User: The target is a DUF222 domain-containing protein from Actinomycetes.

Target sequence: MPGAGYPEDAPLEDTMSTRADHGHELIPRPEPTPEALRAALAVVAPGRLTEMRAGKDEAFAKAVQWQSLSPVQSWVLLWARDIEIARRPDLSTRYVRARADLEHEDPLIAESALRDLGAVLDEAMNV

Starting binder: SKRLIKLILKFLKERIEEFGVDIDPEDLEEELEENAGGNTEDLIDAYNDLFFIILLAYRRRRRRQ

Co-folded model of the target and the binder:
Amino acid sequence: MPGAGYPEDAPLEDTMSTRADHGHELIPRPEPTPEALRAALAVVAPGRLTEMRAGKDEAFAKAVQWQSLSPVQSWVLLWARDIEIARRPDLSTRYVRARADLEHEDPLIAESALRDLGAVLDEAMNV
Amino acid sequence: SKRLIKLILKFLKERIEEFGVDIDPEDLEEELEENAGGNTEDLIDAYNDLFFIILLAYRRRRRRQ
Repeated sequence: MPGAGYPEDAPLEDTMSTRADHGHELIPRPEPTPEALRAALAVVAPGRLTEMRAGKDEAFAKAVQWQSLSPVQSWVLLWARDIEIARRPDLSTRYVRARADLEHEDPLIAESALRDLGAVLDEAMNV
Repeated sequence: SKRLIKLILKFLKERIEEFGVDIDPEDLEEELEENAGGNTEDLIDAYNDLFFIILLAYRRRRRRQ
């Protein structure tokens, strides 16, 4: 008896109802390599280039010290996440709004802001 | 503020439980309290770093399953 819902789902993929304003990206998603990530960051958030370079130097130093690629892999994933947020206005807008609400005097709004911030971070990593 | 620290701890502990990751909640508390004398920016940076660690643990757990 569960088959009654299937045919009604198909008509909603007609193209006239779709708005493209939620799918915009400022640049394509970069390859997860140091050089591609740096190039992307230079476009979407050049003010963070010094931070990225310092983090890269630290990650490679730890990799040598610990004889492990894990710090470098983490550095790549971290910056891929932040670039995903920066390159997608839908994510960056949500991040900025949530961040502004974290100090709201109403604890329910501050708690909701934490959830929103976490949701943005999670979505940006889930690529 | 101490209120923001408590909210962050509550949220992160809930995500550890939700994702089933093997992260000691008391380590989170220690890290946040080390940043407690900082401004809101330092607390947000700590939140982002700790949530990143939780999400990394979750992704690695899912990949092996």

Expert: All structures and binding effects here are computed predictions, not laboratory measurements.

User: Say whether glutamine in place of the binder's Glu41 raises binding.

Expert: It doesn't; predicted binding is flat. This helix 3 residue trades its salt bridge with the target's Arg99 for a hydrogen bond, so the charge seems dispensable. The starting design remains the template, the best so far, on which each round builds.

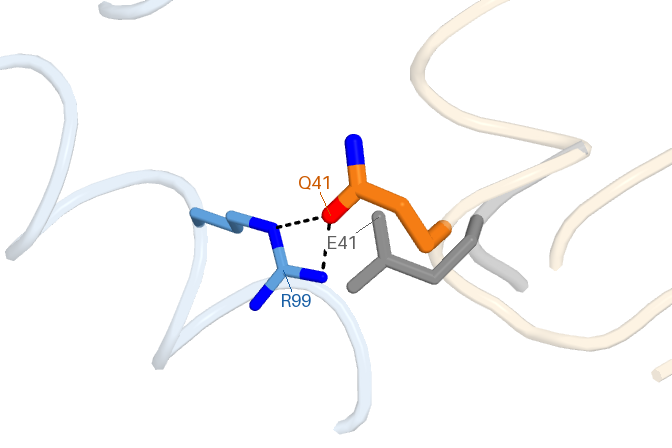
Glutamine in place of Glu41 beside Arg99, with the old side chain gray, the new orange and target residues blue. Each close-up shows one of several predicted models, with close polar atoms joined by dashes; the text follows the consensus of the predictions, so the two can differ.

User: Does glutamate in place of Thr40 improve affinity?

Expert: No, predicted affinity is steady. Threonine hydrogen-bonds to the target's Glu103. Glutamate keeps only the packing and brings like charges together, apparently at little cost.

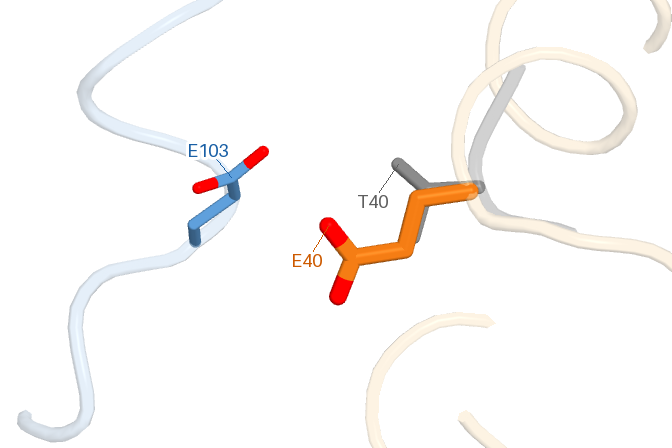
Glutamate in place of Thr40, with target Glu103.

User: How would arginine in place of Leu4, with isoleucine in place of Phe51, change engagement?

Expert: Modelled engagement is about unchanged. On helix 1, Arg4 swaps packing against the target's Leu102 for a hydrogen bond to its backbone. On helix 3, Ile51 keeps target Leu121 but loses Gly118. Gains and losses elsewhere may cancel.

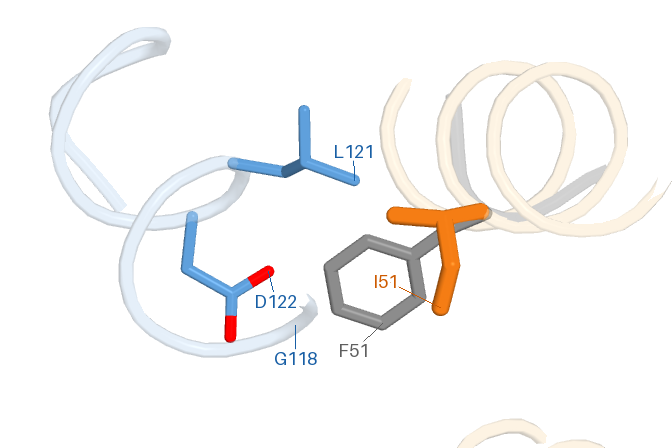
Isoleucine in place of Phe51, with target Gly118, Leu121 and Asp122.

User: Is tryptophan in place of Ile44 bad news for binding?

Expert: Yes, very bad news in the prediction. Isoleucine nestles against the target's Arg99 and Leu102, whereas the mutant cannot be placed reliably. The large ring probably doesn't fit.

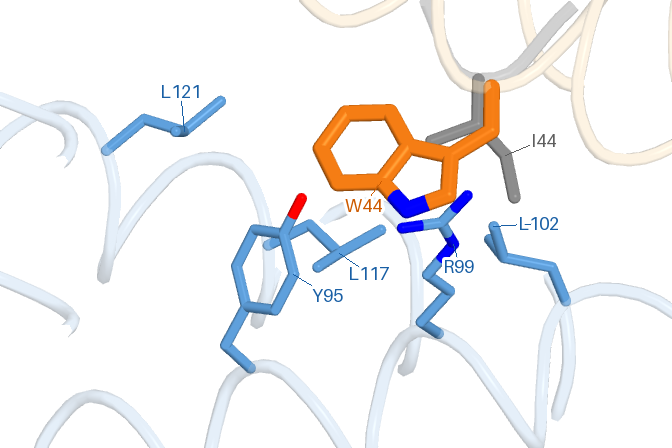
Tryptophan in place of Ile44, with target Tyr95, Arg99, Leu102, Leu117 and Leu121.

User: How would binding shift with arginine in place of Lys10 and tyrosine in place of Phe52?

Expert: It would likely weaken. Arg10 preserves the salt bridge to the target's Glu111. Tyr52 keeps target Leu77, Leu78 and Met125 but loses Ser74. A hydroxyl may suit that greasy patch poorly, though either mutation could be responsible.

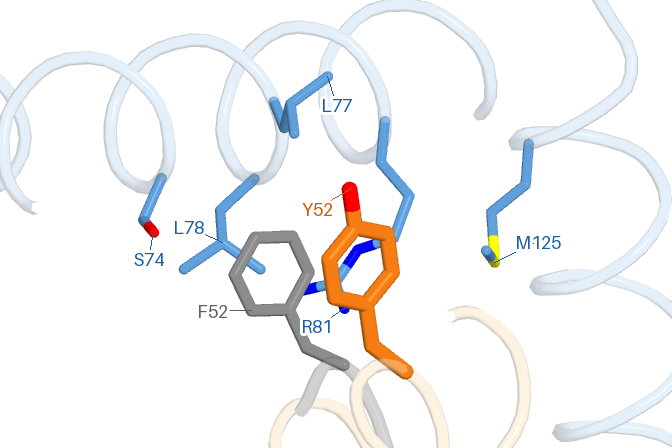
Tyrosine in place of Phe52, with target Ser74, Leu77, Leu78, Arg81 and Met125.

User: Say whether glycine in place of Arg15, with isoleucine in place of Thr40, raises binding.

Expert: It doesn't; predicted binding falls sharply. Ile40 loses the hydrogen bond to the target's Glu103, but so did the tolerated glutamate. Neither residue at 15 has a lasting target contact, so contacts explain little. Glycine may destabilize helix 1.

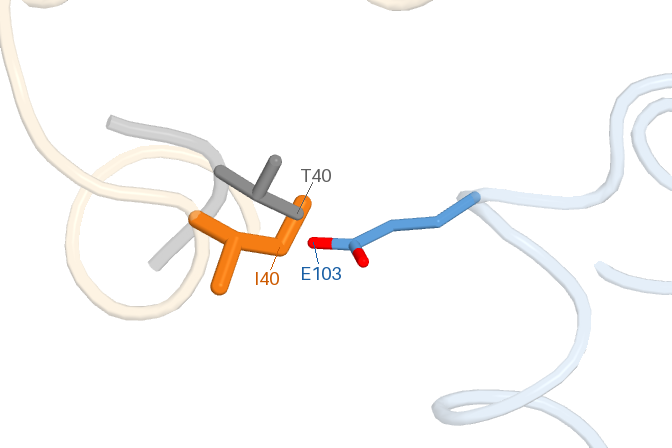
Isoleucine in place of Thr40, with target Glu103.

User: Does arginine in place of Leu4, with phenylalanine in place of Arg60, improve affinity?

Expert: No, predicted affinity drops. Arg4 leaves the target's Leu102 for Glu103, and the binder's Arg3 and Thr40 lose hydrogen bonds. Position 60 only grazes the target either way. Those bonds also vanished harmlessly in round three, so the cause is unclear.

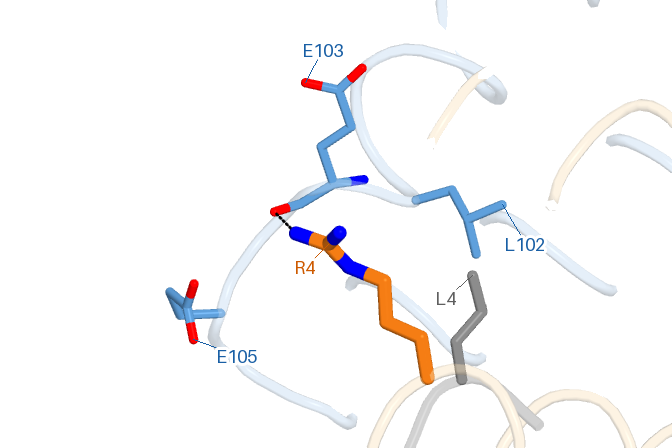
Arginine in place of Leu4, with target Leu102, Glu103 and Glu105.

User: How would methionine in place of Glu41 change engagement?

Expert: Computed engagement stays about level. Methionine merely brushes the target's Arg99, again suggesting that this salt bridge is optional.

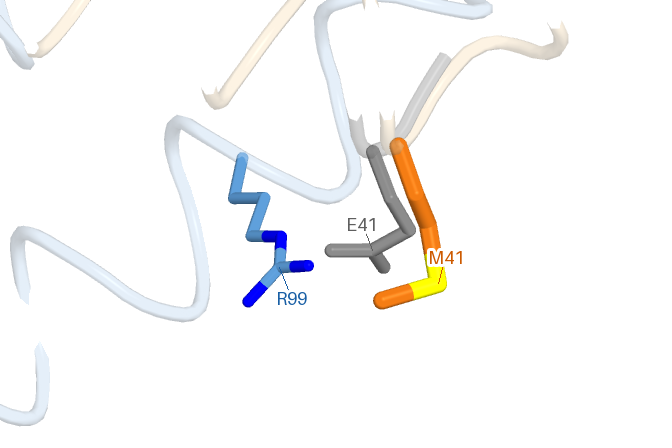
Methionine in place of Glu41, with target Arg99.

User: Is histidine in place of Phe51 bad news?

Expert: No, it's predicted to be good news, and this becomes the template. Phenylalanine lies against the target's Gly118 and Leu121. Histidine keeps Leu121 and hydrogen-bonds to Asp122, so a polar ring seems to suit this border between greasy and charged surface. The binder's Leu55 and Tyr58 also reach target Val127.

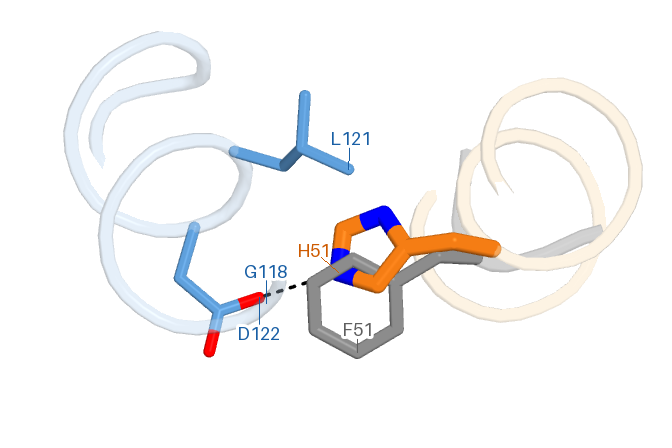
Histidine in place of Phe51, with target Gly118, Leu121 and Asp122.

User: How would binding shift with glycine in place of Phe52 and methionine in place of Arg59?

Expert: It would probably hardly shift. Glycine gives up the ring's broad packing, but the binder's Leu56 now covers target Ser74, Leu77 and Leu78, perhaps compensating. Position 59 moves from target Leu77 to Val127.

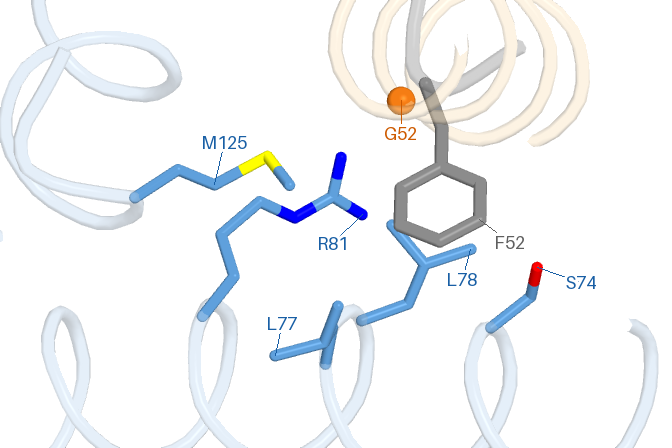
Glycine in place of Phe52, with target Ser74, Leu77, Leu78, Arg81 and Met125.

User: Say whether proline in place of Glu14, phenylalanine in place of Tyr47 and valine in place of Leu56 raise binding.

Expert: They do in the prediction, and all three enter the template. Tyrosine hydrogen-bonds to the backbone of the target's Gly118. Phenylalanine instead packs against Gly118 and Leu121 while retaining Leu114 and Leu117, plausibly a better match for this nonpolar surface. Positions 14 and 56 make little contact before or after, but no mutation can take sole credit.

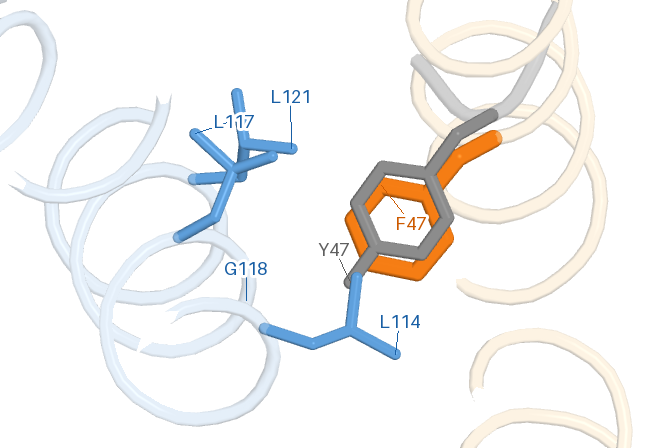
Phenylalanine in place of Tyr47, with target Leu114, Leu117, Gly118 and Leu121.

User: Does leucine in place of Glu41, with methionine in place of Phe52, improve affinity?

Expert: No, modelled affinity holds steady. Leu41 gives up the salt bridge to the target's Arg99. Flexible, nonpolar Met52 still covers target Leu77, Leu78 and Met125, exchanging Ser74 for Arg81.

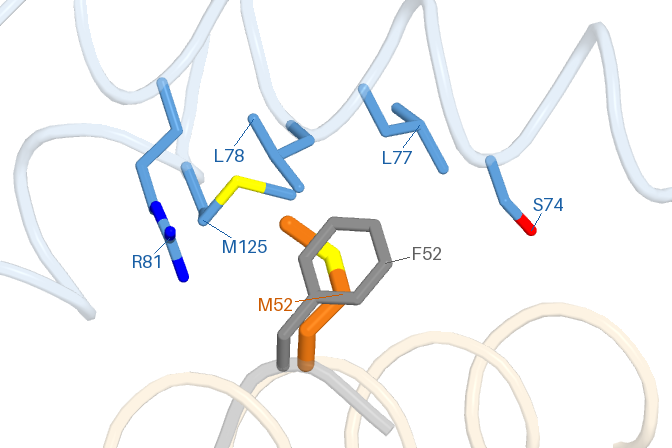
Methionine in place of Phe52, with target Ser74, Leu77, Leu78, Arg81 and Met125.

User: How would histidine in place of Lys10, with aspartate in place of Arg15, change engagement?

Expert: It greatly weakens predicted engagement. In this template, Lys10 pairs with the target's Glu111 and Arg15 with its Asp122. Both salt bridges disappear, and aspartate may also be repelled by that acidic surface.

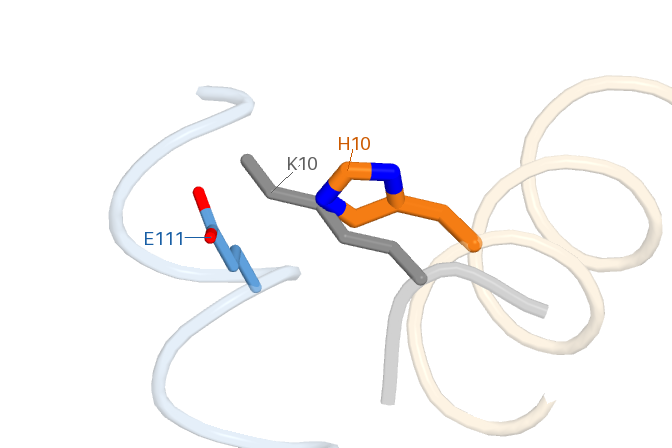
Histidine in place of Lys10, with target Glu111.

User: Are leucine in place of Lys10, histidine in place of Asn48 and glutamate in place of Arg60 bad news?

Expert: No, neither good nor bad, as modelled. His48 keeps the hydrogen bond to the target's Tyr95 and adds packing against it and Leu121, while Glu60 loses only glancing contacts. Leu10 drops the bridge to target Glu111, hinting that Arg15 mattered more in the previous round, unless His48 compensates here.

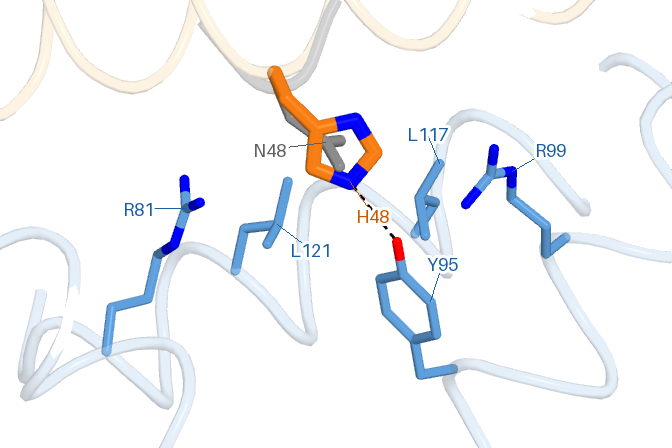
Histidine in place of Asn48, with target Arg81, Tyr95, Arg99, Leu117 and Leu121.

User: How would binding shift with valine in place of Phe47 and serine in place of Arg60?

Expert: It would likely weaken greatly. Valine only skims the target's Leu114 and Leu117 and no longer reaches Gly118 or Leu121. Ser60 loses just marginal contacts, so the missing ring is the likelier cause.

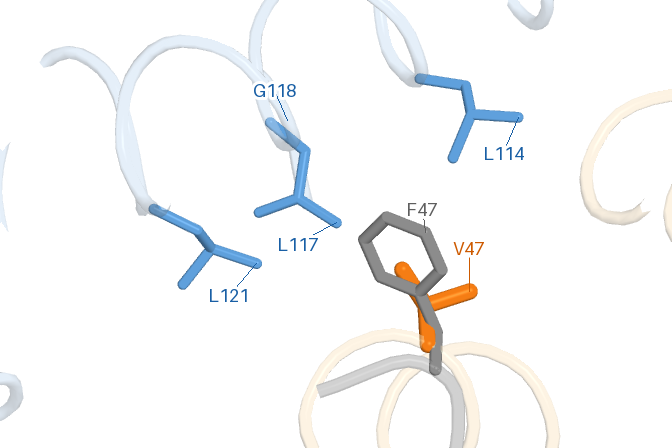
Valine in place of Phe47, with target Leu114, Leu117, Gly118 and Leu121.

User: Say whether lysine in place of Glu41, arginine in place of Ile44 and leucine in place of Phe47 raise binding.

Expert: They don't; predicted binding plunges, and no trustworthy complex emerges. Two positive charges replace residues that touch the target's Arg99, and the ring against its leucines is gone. Repulsion and poorer packing could both contribute.

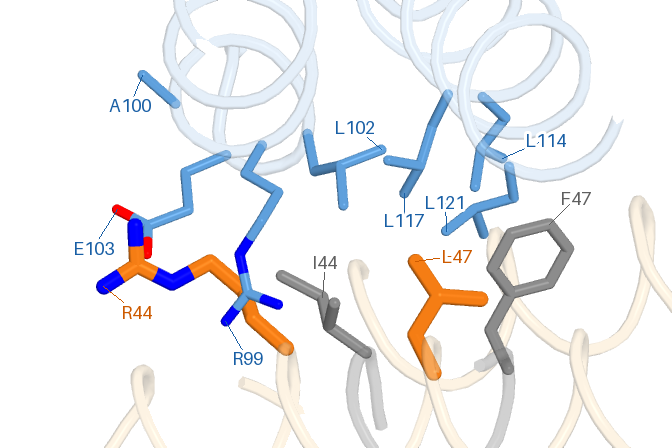
Arginine in place of Ile44 and leucine in place of Phe47, with target Arg99, Ala100, Leu102, Glu103, Leu114, Leu117 and Leu121.

User: Does glutamine in place of Glu41, with isoleucine in place of Arg59, improve affinity?

Expert: Yes, predicted affinity improves, and both join the template. Gln41 replaces the salt bridge with hydrogen bonds to the target's Arg99 and Glu103. Ile59 trades a hydrogen bond to target Met125's backbone for nonpolar packing on Val127, which the binder's Tyr58 also reaches. Glutamine alone was neutral on the starting design, so the gain may need isoleucine or the newer template.

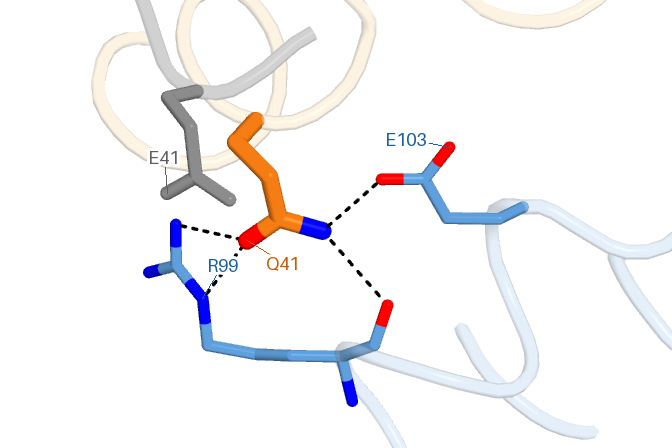
Glutamine in place of Glu41, with target Arg99 and Glu103.

User: How would valine in place of Arg3, leucine in place of Phe11 and leucine in place of His51 change engagement?

Expert: They severely weaken modelled engagement, leaving no dependable placement. In the template, Arg3 rests on the target's Pro107, Phe11 covers Leu114, Arg115 and Gly118, and His51 bonds to Asp122. Losing both rings could be costly, but the effects can't be separated.

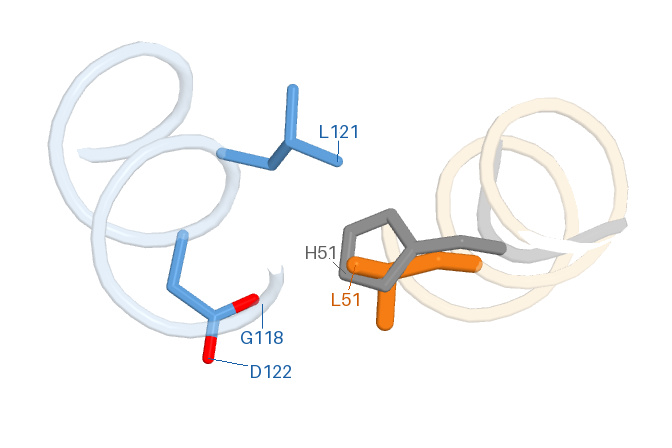
Leucine in place of His51, with target Gly118, Leu121 and Asp122.

User: Which design is best overall?

Expert: The round seventeen design, predicted to bind far better than the start. It carries Pro14, Gln41, Phe47, His51, Val56 and Ile59.

Final binder: SKRLIKLILKFLKPRIEEFGVDIDPEDLEEELEENAGGNTQDLIDAFNDLHFIILVAYIRRRRRQ

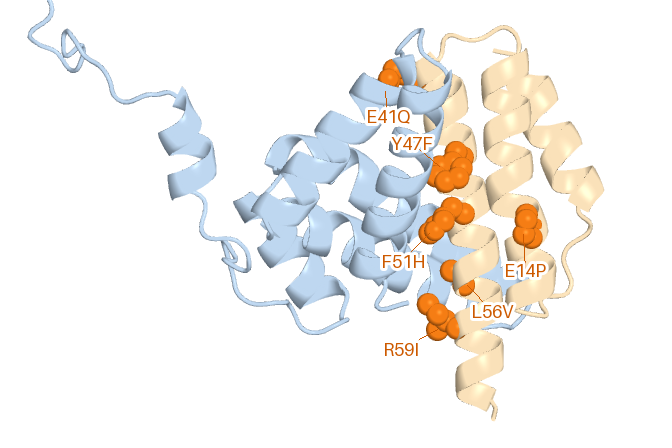
The final complex, with the target pale blue, the binder pale orange and side chains that differ from the start as orange spheres.

User: What does this target want from a binder?

Expert: The predictions favor a nonpolar core with polar partners at its rim. Binder Phe47 and Phe11 cover the target's surface around Leu114 and Gly118, while compact Ile44 fits against Arg99 and Leu102. Nonpolar side chains at binder positions 52, 55 and 59 cover the target's stretch from Leu77 and Leu78 to Met125 and Val127, and 52 seems flexible about size.

At the rim, they favor binder His51 and probably Arg15 facing target Asp122, and a hydrogen-bonding residue at 48 facing Tyr95. Position 41 accepts several neutral side chains, with glutamine in the best design.

They disfavor tryptophan at 44 and, less certainly because the mutations came in groups, smaller residues at 11 or 47, glycine or aspartate at 15, tyrosine at 52, and positive charges beside the target's Arg99.